Scientist: The target is a DUF4325 domain-containing protein from Alphaproteobacteria: MTEISIARDFSRTPGGRFRRHGPFSGEDFRERHLEGALVAALKSGEPIVIQFDGVAGLPSSFLEEAFGGLVRRHPNESVVRLLQFSATERALLPYVALAKQYVQEAAVSA

The starting nanobody, numbered sequentially along its chain, is: QVQLVESGGGSVQAGGSLRLSCAASGQTDGIKGMGWFRQAPGKEREGVAALSTRGGRTYYADSVKGRFTVSLDNAKNTVYLQMNSLKPEDTALYYCAALDAPPVFWDVPLFWDYWGQGTQVTVSA

A model of the two together, with the target as the first chain:
Amino acid sequence: MTEISIARDFSRTPGGRFRRHGPFSGEDFRERHLEGALVAALKSGEPIVIQFDGVAGLPSSFLEEAFGGLVRRHPNESVVRLLQFSATERALLPYVALAKQYVQEAAVSA
Amino acid sequence: QVQLVESGGGSVQAGGSLRLSCAASGQTDGIKGMGWFRQAPGKEREGVAALSTRGGRTYYADSVKGRFTVSLDNAKNTVYLQMNSLKPEDTALYYCAALDAPPVFWDVPLFWDYWGQGTQVTVSA
């Protein structure tokens, strides 16, 4: 099981969608952390757990590019089943819900 | 970045109409949601109407459905809110908002990335 903490492993204050928009983007997170974790998860069958605790906030575009983008780039893989989103801080639960929805929207769009 | 400029606010008697406009400028090519929120004194900001720029789906608060119409001019990156049959309870500061991701939870202010300064709408009895 691979756990990636956005706050600890990347940024407490992630930026927007693309690297050209600034540091700590959704594109940057996907390429630096999610792509490798997906390769490992496909081999092991164990989920990638995304830990939201500790972030100060998350742009919607970050979440869509990171997680929706992962699904779009790997349409023939079980990304939806391998991604798990975790938060113990109640204030972060809306972001968990949003990330899940963007994954589902990307999976439906073909 | 995206900048939003609202116009068209003002004072009107109950039963009247107003049309709000919101022009988006800057890095607008990625905008996938545009919408309107409002805030009356002493109340929380609430969603009024929104649309997805992909596919044209629209969303309305129950309190305005049938009276308000949201529309988009893609060529001008401008969203409109046609407000008909206005009531005193529609009095509020109206904000334009934009999102460079699909507006899957359209009425949650937290999820909108860009905001205008707001335009006042006052409806007198």
């Amino acid at each position: 099981m691979t756990e990636i903490s956005i706050a600890r492993d990347f940024s407490r204050t992630p930026g927007g969608r693309f690297r050209r928009h600034g540091p700590f983007s959704g594109e940057d997170f996907r390429e630096r952390h999610l792509e490798g974790a997906l390769v490992a998860a496909l081999k092991s069958g164990e989920p990638i757990v995304i830990q939201f605790d500790g972030v100060a906030g998350l742009p919607s575009s970050f979440l869509e590019e990171a997680f929706g983008g992962l699904v779009r780039r790997h349409p023939n893989e079980s990304v939806v089943r391998l991604l798990q989103f975790s938060a113990t801080e109640r204030a972060l639960l809306p972001y968990v819900a949003l990330a899940k929805q963007y994954v589902q929207e990307a999976a439906v769009s073909a | 970045q995206v900048q939003l400029v609202e116009s068209g606010g003002g004072s009107v008697q109950a039963g009247g109409s107003l049309r709000l406009s919101c022009a988006a400028s800057g890095q607008t090519d990625g905008i996938k949601g545009m919408g309107w929120f409002r805030q009356a004194p002493g109340k929380e900001r609430e969603g009024v109407a929104a649309l997805s720029t992909r596919g044209g789906r629209t969303y309305y608060a129950d309190s305005v459905k049938g009276r308000f119409t949201v529309s988009l001019d893609n060529a001008k990156n401008t969203v409109y809110l046609q407000m008909n049959s206005l009531k005193p309870e529609d009095t509020a500061l109206y904000y334009c908002a934009a999102l460079d991701a699909p507006p899957v939870f359209w009425d949650v202010p937290l999820f909108w990335d860009y905001w205008g300064q707001g335009t006042q709408v006052t409806v007198s009895a």

Colleague: All structures and binding effects here are computed, not measured.

Scientist: In the first round, what does L110F + F111L do in the binder's CDR3?

Colleague: It scores far below the starting design. Originally, L110 rests against target Y95, while F111 covers target P94, Y95 and L98 and makes a backbone hydrogen bond to target S60. The variant has no reliable placement. Both residues stay hydrophobic, so shape may be the problem, but neither mutation can be blamed individually.

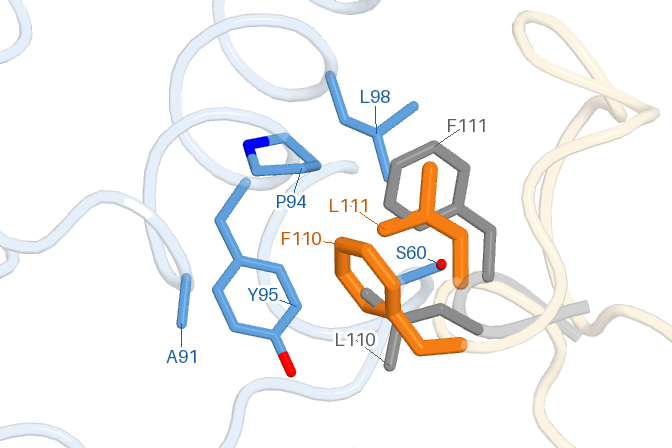
L110F + F111L near target S60, P94, Y95 and L98, with old side chains gray, new ones orange and target residues blue. Only one of the repeated predictions is pictured each time, with dashes for its possible hydrogen bonds; the text goes by what most predictions agree on, which may be fewer bonds.

Scientist: What about L99E, also in CDR3?

Colleague: That is predicted to be strongly deleterious. Binder L99 only grazes target S60 and Y102, and those small contacts don't explain why the glutamate variant has no dependable pose. The leucine may help support the loop itself.

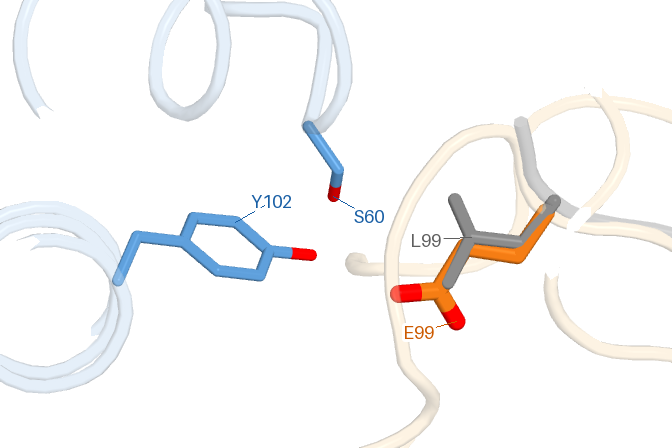
L99E laid onto the earlier pose, beside target S60 and Y102.

Scientist: How does D100P + P102Y fare?

Colleague: It ranks far worse than the start. Binder D100 hydrogen-bonds to target S61 and, through backbone, to target R17. Binder P102 lies against target Y102 and shares a backbone hydrogen bond with it. The variant's position is uncertain. Proline restricts the backbone, so adding one and removing another could reshape CDR3.

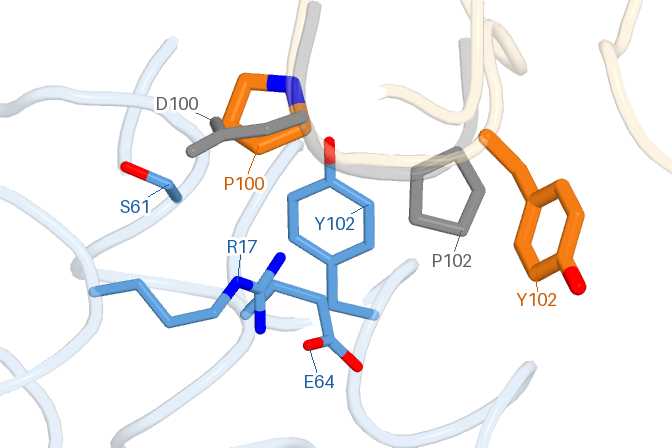
D100P + P102Y laid onto the earlier pose, with target R17, S61, E64 and Y102.

Scientist: And L99K + L110F?

Colleague: The pair is computed to be very unfavorable, with no trustworthy binding arrangement. It puts a charge at binder position 99, on the fringe of the interface, and a rigid ring in place of the leucine touching target Y95. Either could be responsible.

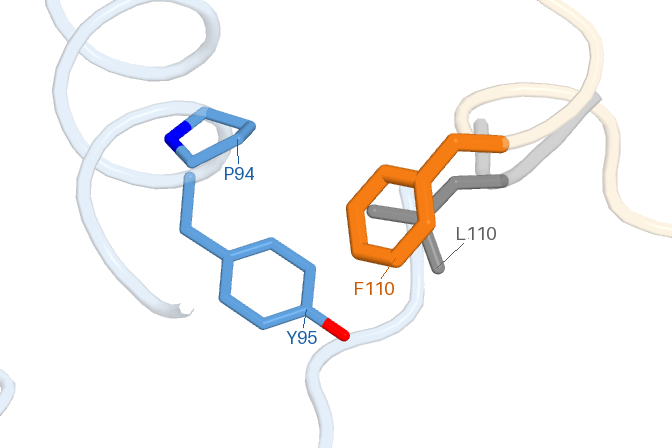
L110F beside target P94 and Y95.

Scientist: What happens with F111Q alone?

Colleague: It scores far below the start. The binder's phenylalanine covers a largely nonpolar helical patch formed by target P94, Y95 and L98, whereas the glutamine variant cannot be placed with confidence. I infer that a polar amide is a poor cover for that surface.

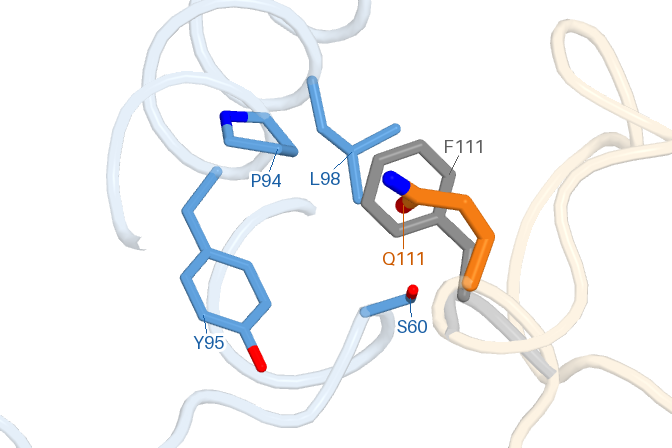
F111Q laid onto the earlier pose, with target S60, P94, Y95 and L98.

Scientist: What does D100G do?

Colleague: The prediction is strongly deleterious, and the pose becomes unreliable. Glycine has no side chain to replace the aspartate's hydrogen bond with target S61. It could in principle keep the backbone bond to target R17, but its flexibility may loosen this stretch of CDR3.

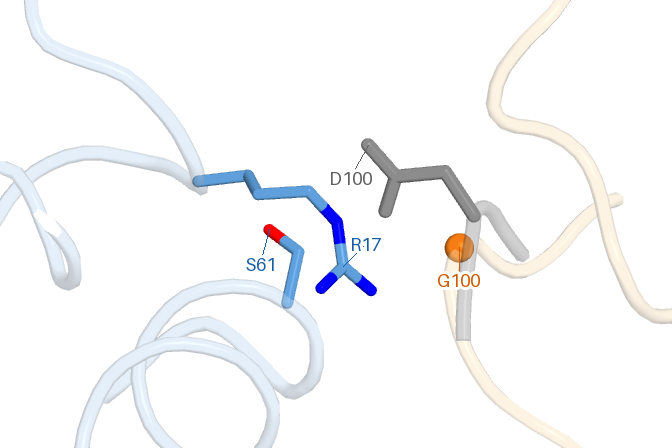
D100G laid onto the earlier pose, near target R17 and S61.

Scientist: How about F105R + L110M?

Colleague: That ranks worse, so the start remains the best design so far. Binder F105 normally leans on target L98 and Q101, and binder L110 on target Y95. The variant has no clear placement. A charged arginine may suit the target's leucine poorly, though the methionine could also contribute.

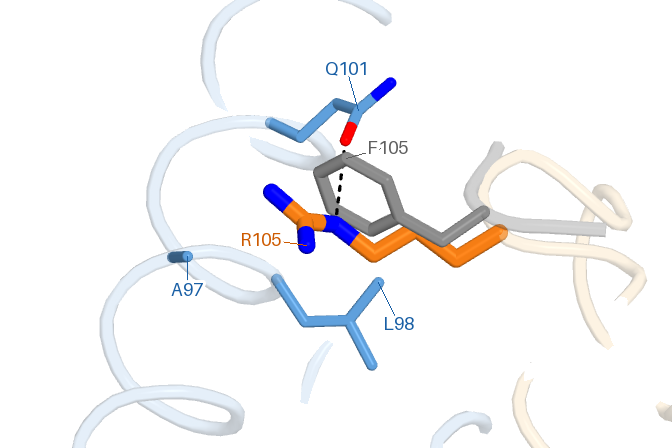
F105R beside target A97, L98 and Q101.

Scientist: And if the combination is P102M + L110M?

Colleague: It is computed to be highly unfavorable. The binder residues that meet target Y102 and Y95 both become flexible methionines, and no convincing pose emerges. Nonpolar character alone seems insufficient for at least one of these positions.

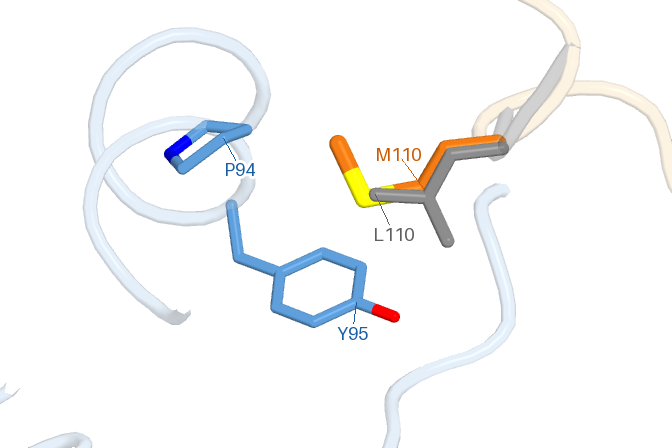
L110M laid onto the earlier pose, near target P94 and Y95.

Scientist: What comes of K32E + F105I?

Colleague: This scores above the start and becomes the best design so far. In CDR1, binder K32 holds a positive charge close to target R17, which is also positive. Glutamate turns that likely repulsion into a salt bridge. In CDR3, I105 keeps the phenylalanine's contacts with target L98 and Q101, and binder L110 gains one with target P94. The charge reversal is an appealing explanation, but this round cannot divide the credit.

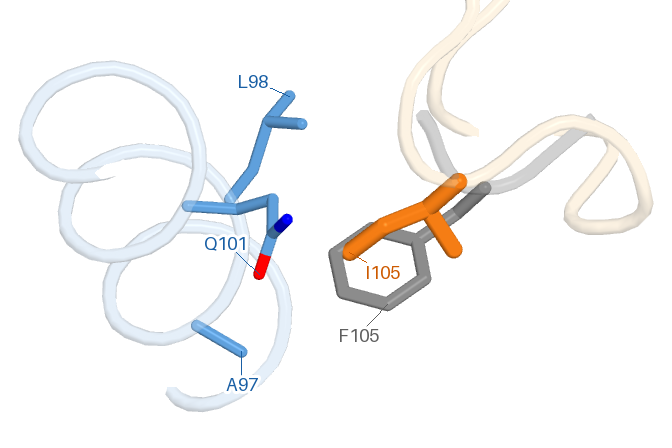
F105I beside target A97, L98 and Q101.

Scientist: Building on that, what does G30S + F111L give?

Colleague: It is predicted to be beneficial, and both mutations are carried forward. Binder position 30, in CDR1, has no consistent target contact as either glycine or serine. L111 keeps the backbone hydrogen bond to target S60 and reaches target P94, Y95 and L98, where F111 in the preceding design lacks the Y95 contact. Binder V108 also settles against target P94.

Scientist: Yet F111L is part of the unfavorable first round.

Colleague: There it comes with L110F, and without K32E + F105I. Leucine can evidently be accommodated at 111, but its effect may depend on its neighbors, and it is not separated from G30S here.

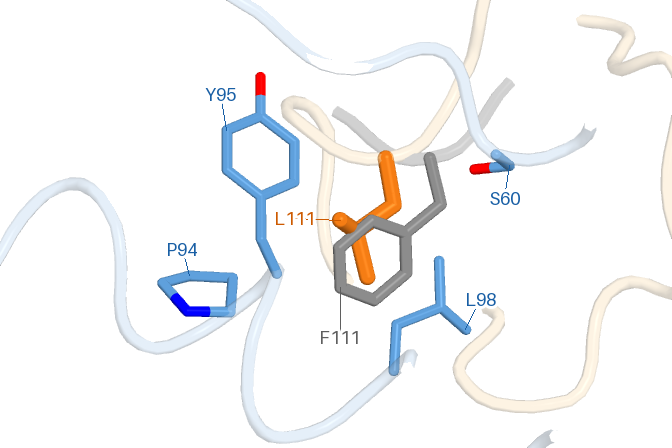
F111L with target S60, P94, Y95 and L98.

Scientist: What about P102I?

Colleague: It ranks worse than the best design so far. The backbone hydrogen bond to target Y102 survives, but the isoleucine loses the proline's snug contact with that tyrosine. Binder I105 picks up target Q101, apparently without compensating. Proline probably supplies both a compact surface and a useful backbone shape.

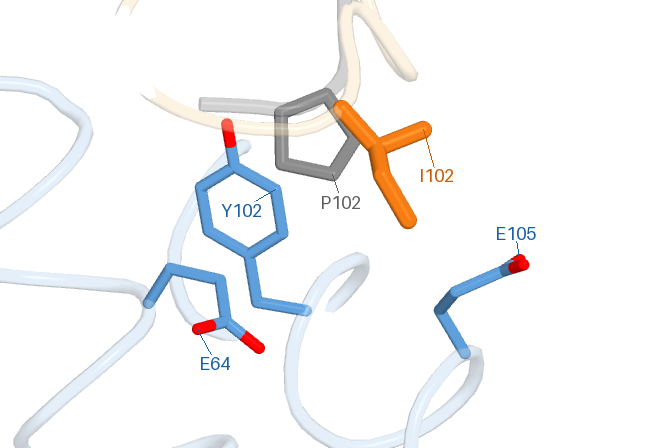
P102I near target E64, Y102 and E105.

Scientist: How does V108F, further along CDR3, turn out?

Colleague: It scores far below the best design so far. The valine sits against target P94, whereas the phenylalanine meets target Y95 and the pose shifts. Binder L99, A101 and V104 gain contacts with target S60, S61 and L98, respectively. But binder V104 loses target Y102 and E105, and binder I105 loses target A97. The large ring seems to pull the loop out of its favored alignment along the helix.

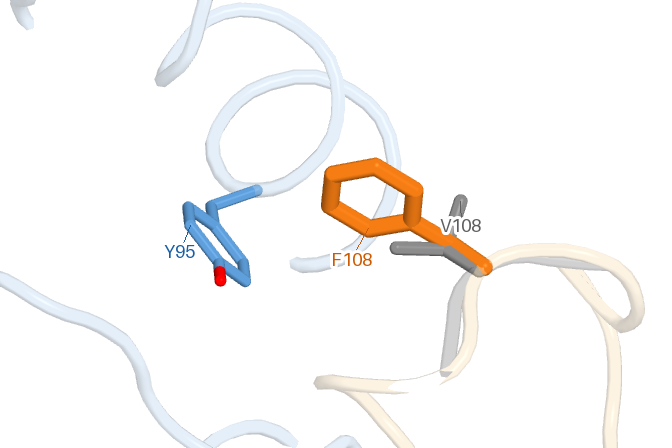
V108F beside target Y95, with the old binder laid onto the new pose.

Scientist: And A101P + I105D?

Colleague: That combination is predicted to be strongly deleterious and leaves the binder's placement in doubt. Binder A101 nestles against target S60, and binder I105 against target A97 and L98. Proline might distort the backbone, while aspartate brings a charge to a nonpolar patch. Their effects cannot be separated.

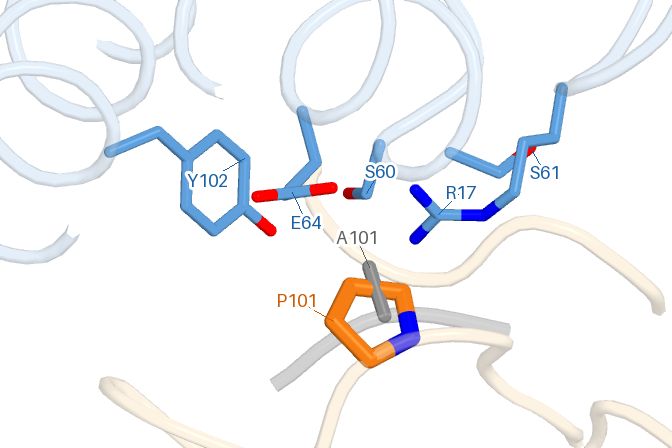
A101P among target R17, S60, S61, E64 and Y102.

Scientist: What is the result for I105L + V108W?

Colleague: It ranks far worse. Where binder I105 fits against target A97 and L98, leucine only brushes target L98 and Q101. The tryptophan reaches target P94 and A97, but binder L111 loses target P94 and binder V104 loses target E105. As with V108F, bulk may cost contacts elsewhere, although the leucine could share the blame.

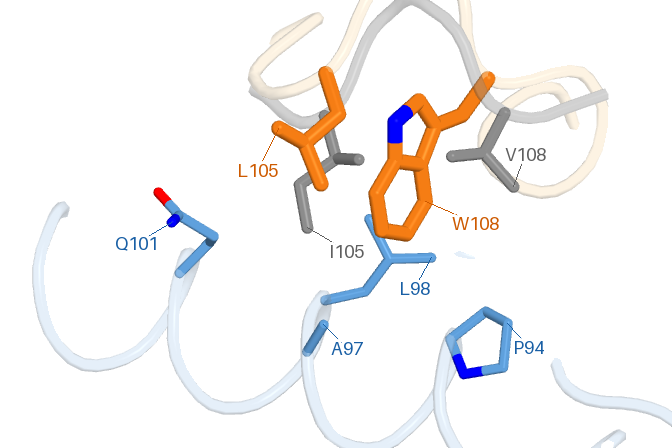
I105L + V108W with target P94, A97, L98 and Q101.

Scientist: What if I105F restores the original residue?

Colleague: The reversal is computed to be unfavorable, so isoleucine stays. Phenylalanine keeps target A97 and L98 and adds Q101, and binder D113 gains target P59. However, binder V104 loses target E105 and binder V108 loses target P94. The smaller, branched isoleucine seems to let its neighbors sit better.

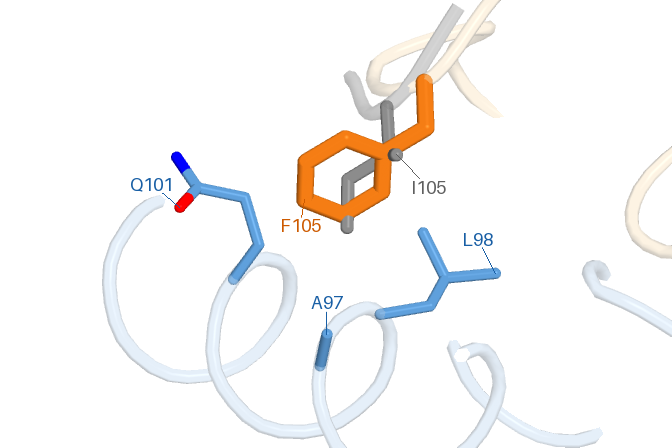
I105F beside target A97, L98 and Q101.

Scientist: How does D100E + D113Y do?

Colleague: It scores below the best design so far. Binder E100 retains the aspartate's backbone hydrogen bond to target R17. Toward the end of CDR3, binder D113 only skims target P59 and S60, while tyrosine lies firmly against P59. These contacts don't explain the decline.

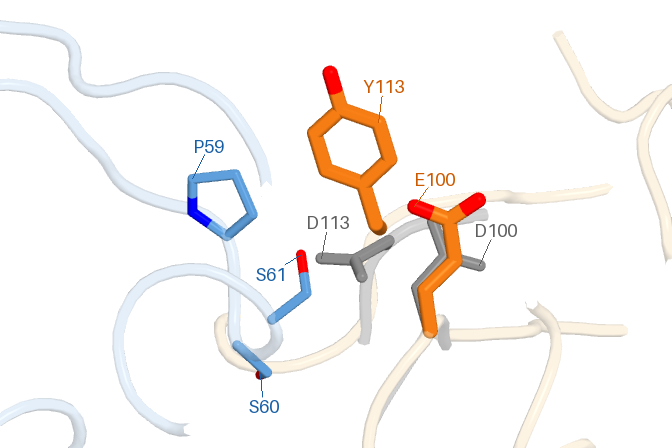
D100E + D113Y near target P59, S60 and S61.

Scientist: And D100E by itself?

Colleague: That is predicted to be beneficial and becomes the best design so far. The backbone bond to target R17 gives way to light contact with target R17 and S61, while binder A101 gains contact with S61. The reason is not obvious, though the longer side chain may let the loop settle differently while keeping its negative charge. The comparison also points to D113Y as the liability in the previous round.

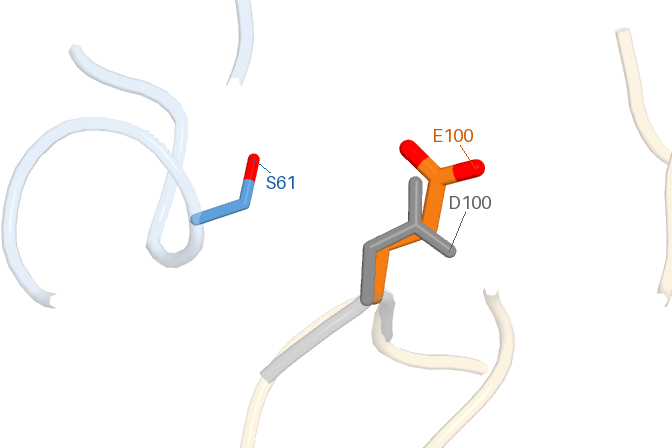
D100E beside target S61.

Scientist: What does L99P + L111G do to that design?

Colleague: It is computed to be very unfavorable, with no credible pose. Glycine removes the binder side chain covering target P94, Y95 and L98. Proline replaces a leucine that merely grazes target S60, but could bend the loop. Either change might be enough.

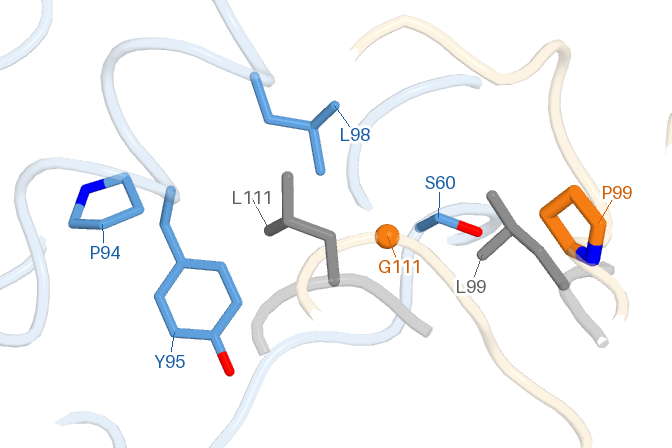
L99P + L111G with target S60, P94, Y95 and L98.

Scientist: And I105L + V108G?

Colleague: That ranks far worse, and the binder again cannot be positioned reliably. Glycine gives up the valine side chain that meets target P94, and leucine changes the branching of the residue facing target A97 and L98. I105L never appears alone, so its share is unknown.

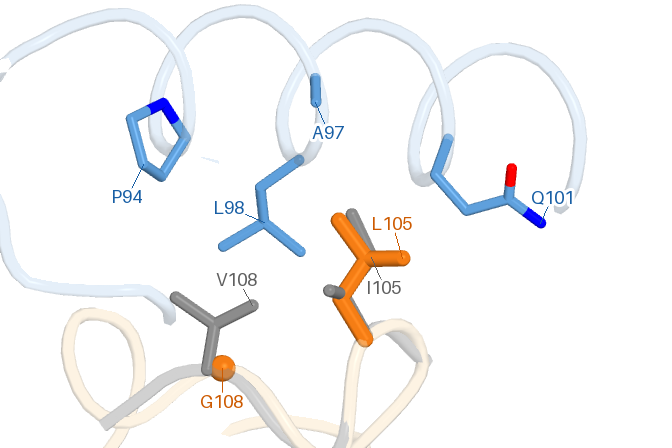
I105L + V108G laid onto the earlier pose, with target P94, A97, L98 and Q101.

Scientist: Which design is best overall?

Colleague: The one carrying G30S + K32E + D100E + F105I + F111L. It ranks far better than the start and has a confidently predicted interface. Its sequence is: QVQLVESGGGSVQAGGSLRLSCAASGQTDSIEGMGWFRQAPGKEREGVAALSTRGGRTYYADSVKGRFTVSLDNAKNTVYLQMNSLKPEDTALYYCAALEAPPVIWDVPLLWDYWGQGTQVTVSA

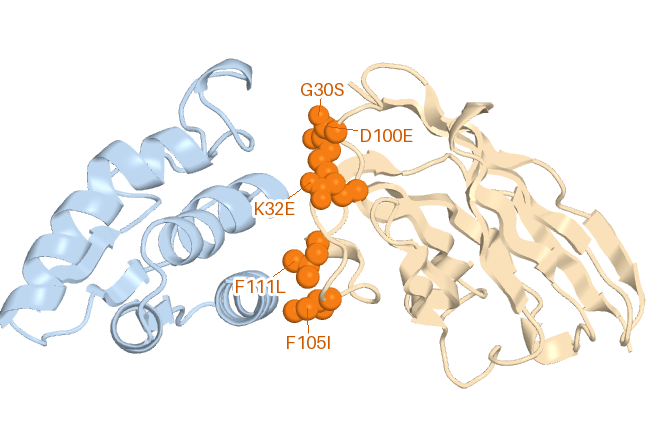
The final complex, with the target pale blue, the binder pale orange and side chains that differ from the start as orange spheres.

Scientist: So what does this target want from a binder?

Colleague: The predictions favor a CDR3 that lays medium-sized hydrophobic side chains along the target helix. Binder I105 meets target A97 and L98, while binder V108, L110 and L111 gather around target P94, with the two leucines also covering Y95 and L111 reaching L98. Binder V104 extends this surface to target Q101, Y102 and E105.

They also favor proline at binder 102 against target Y102, with backbone hydrogen bonds from binder 102 to that tyrosine and from binder 111 to target S60. Small binder A101 fits beside target S60 and S61. The best design has glutamate at binder 32, pairing with target R17, and glutamate outranks aspartate at binder 100.

The changes to avoid, by these predictions, are aromatic bulk at binder 105 or 108, tyrosine at 113, glutamine at 111, glycine at 100 and glutamate at 99. Charges at 105 and replacements for L110 also appear only in poorer designs, though always alongside another mutation. An added contact is a poor guide when it comes at the expense of the rest of the loop's fit.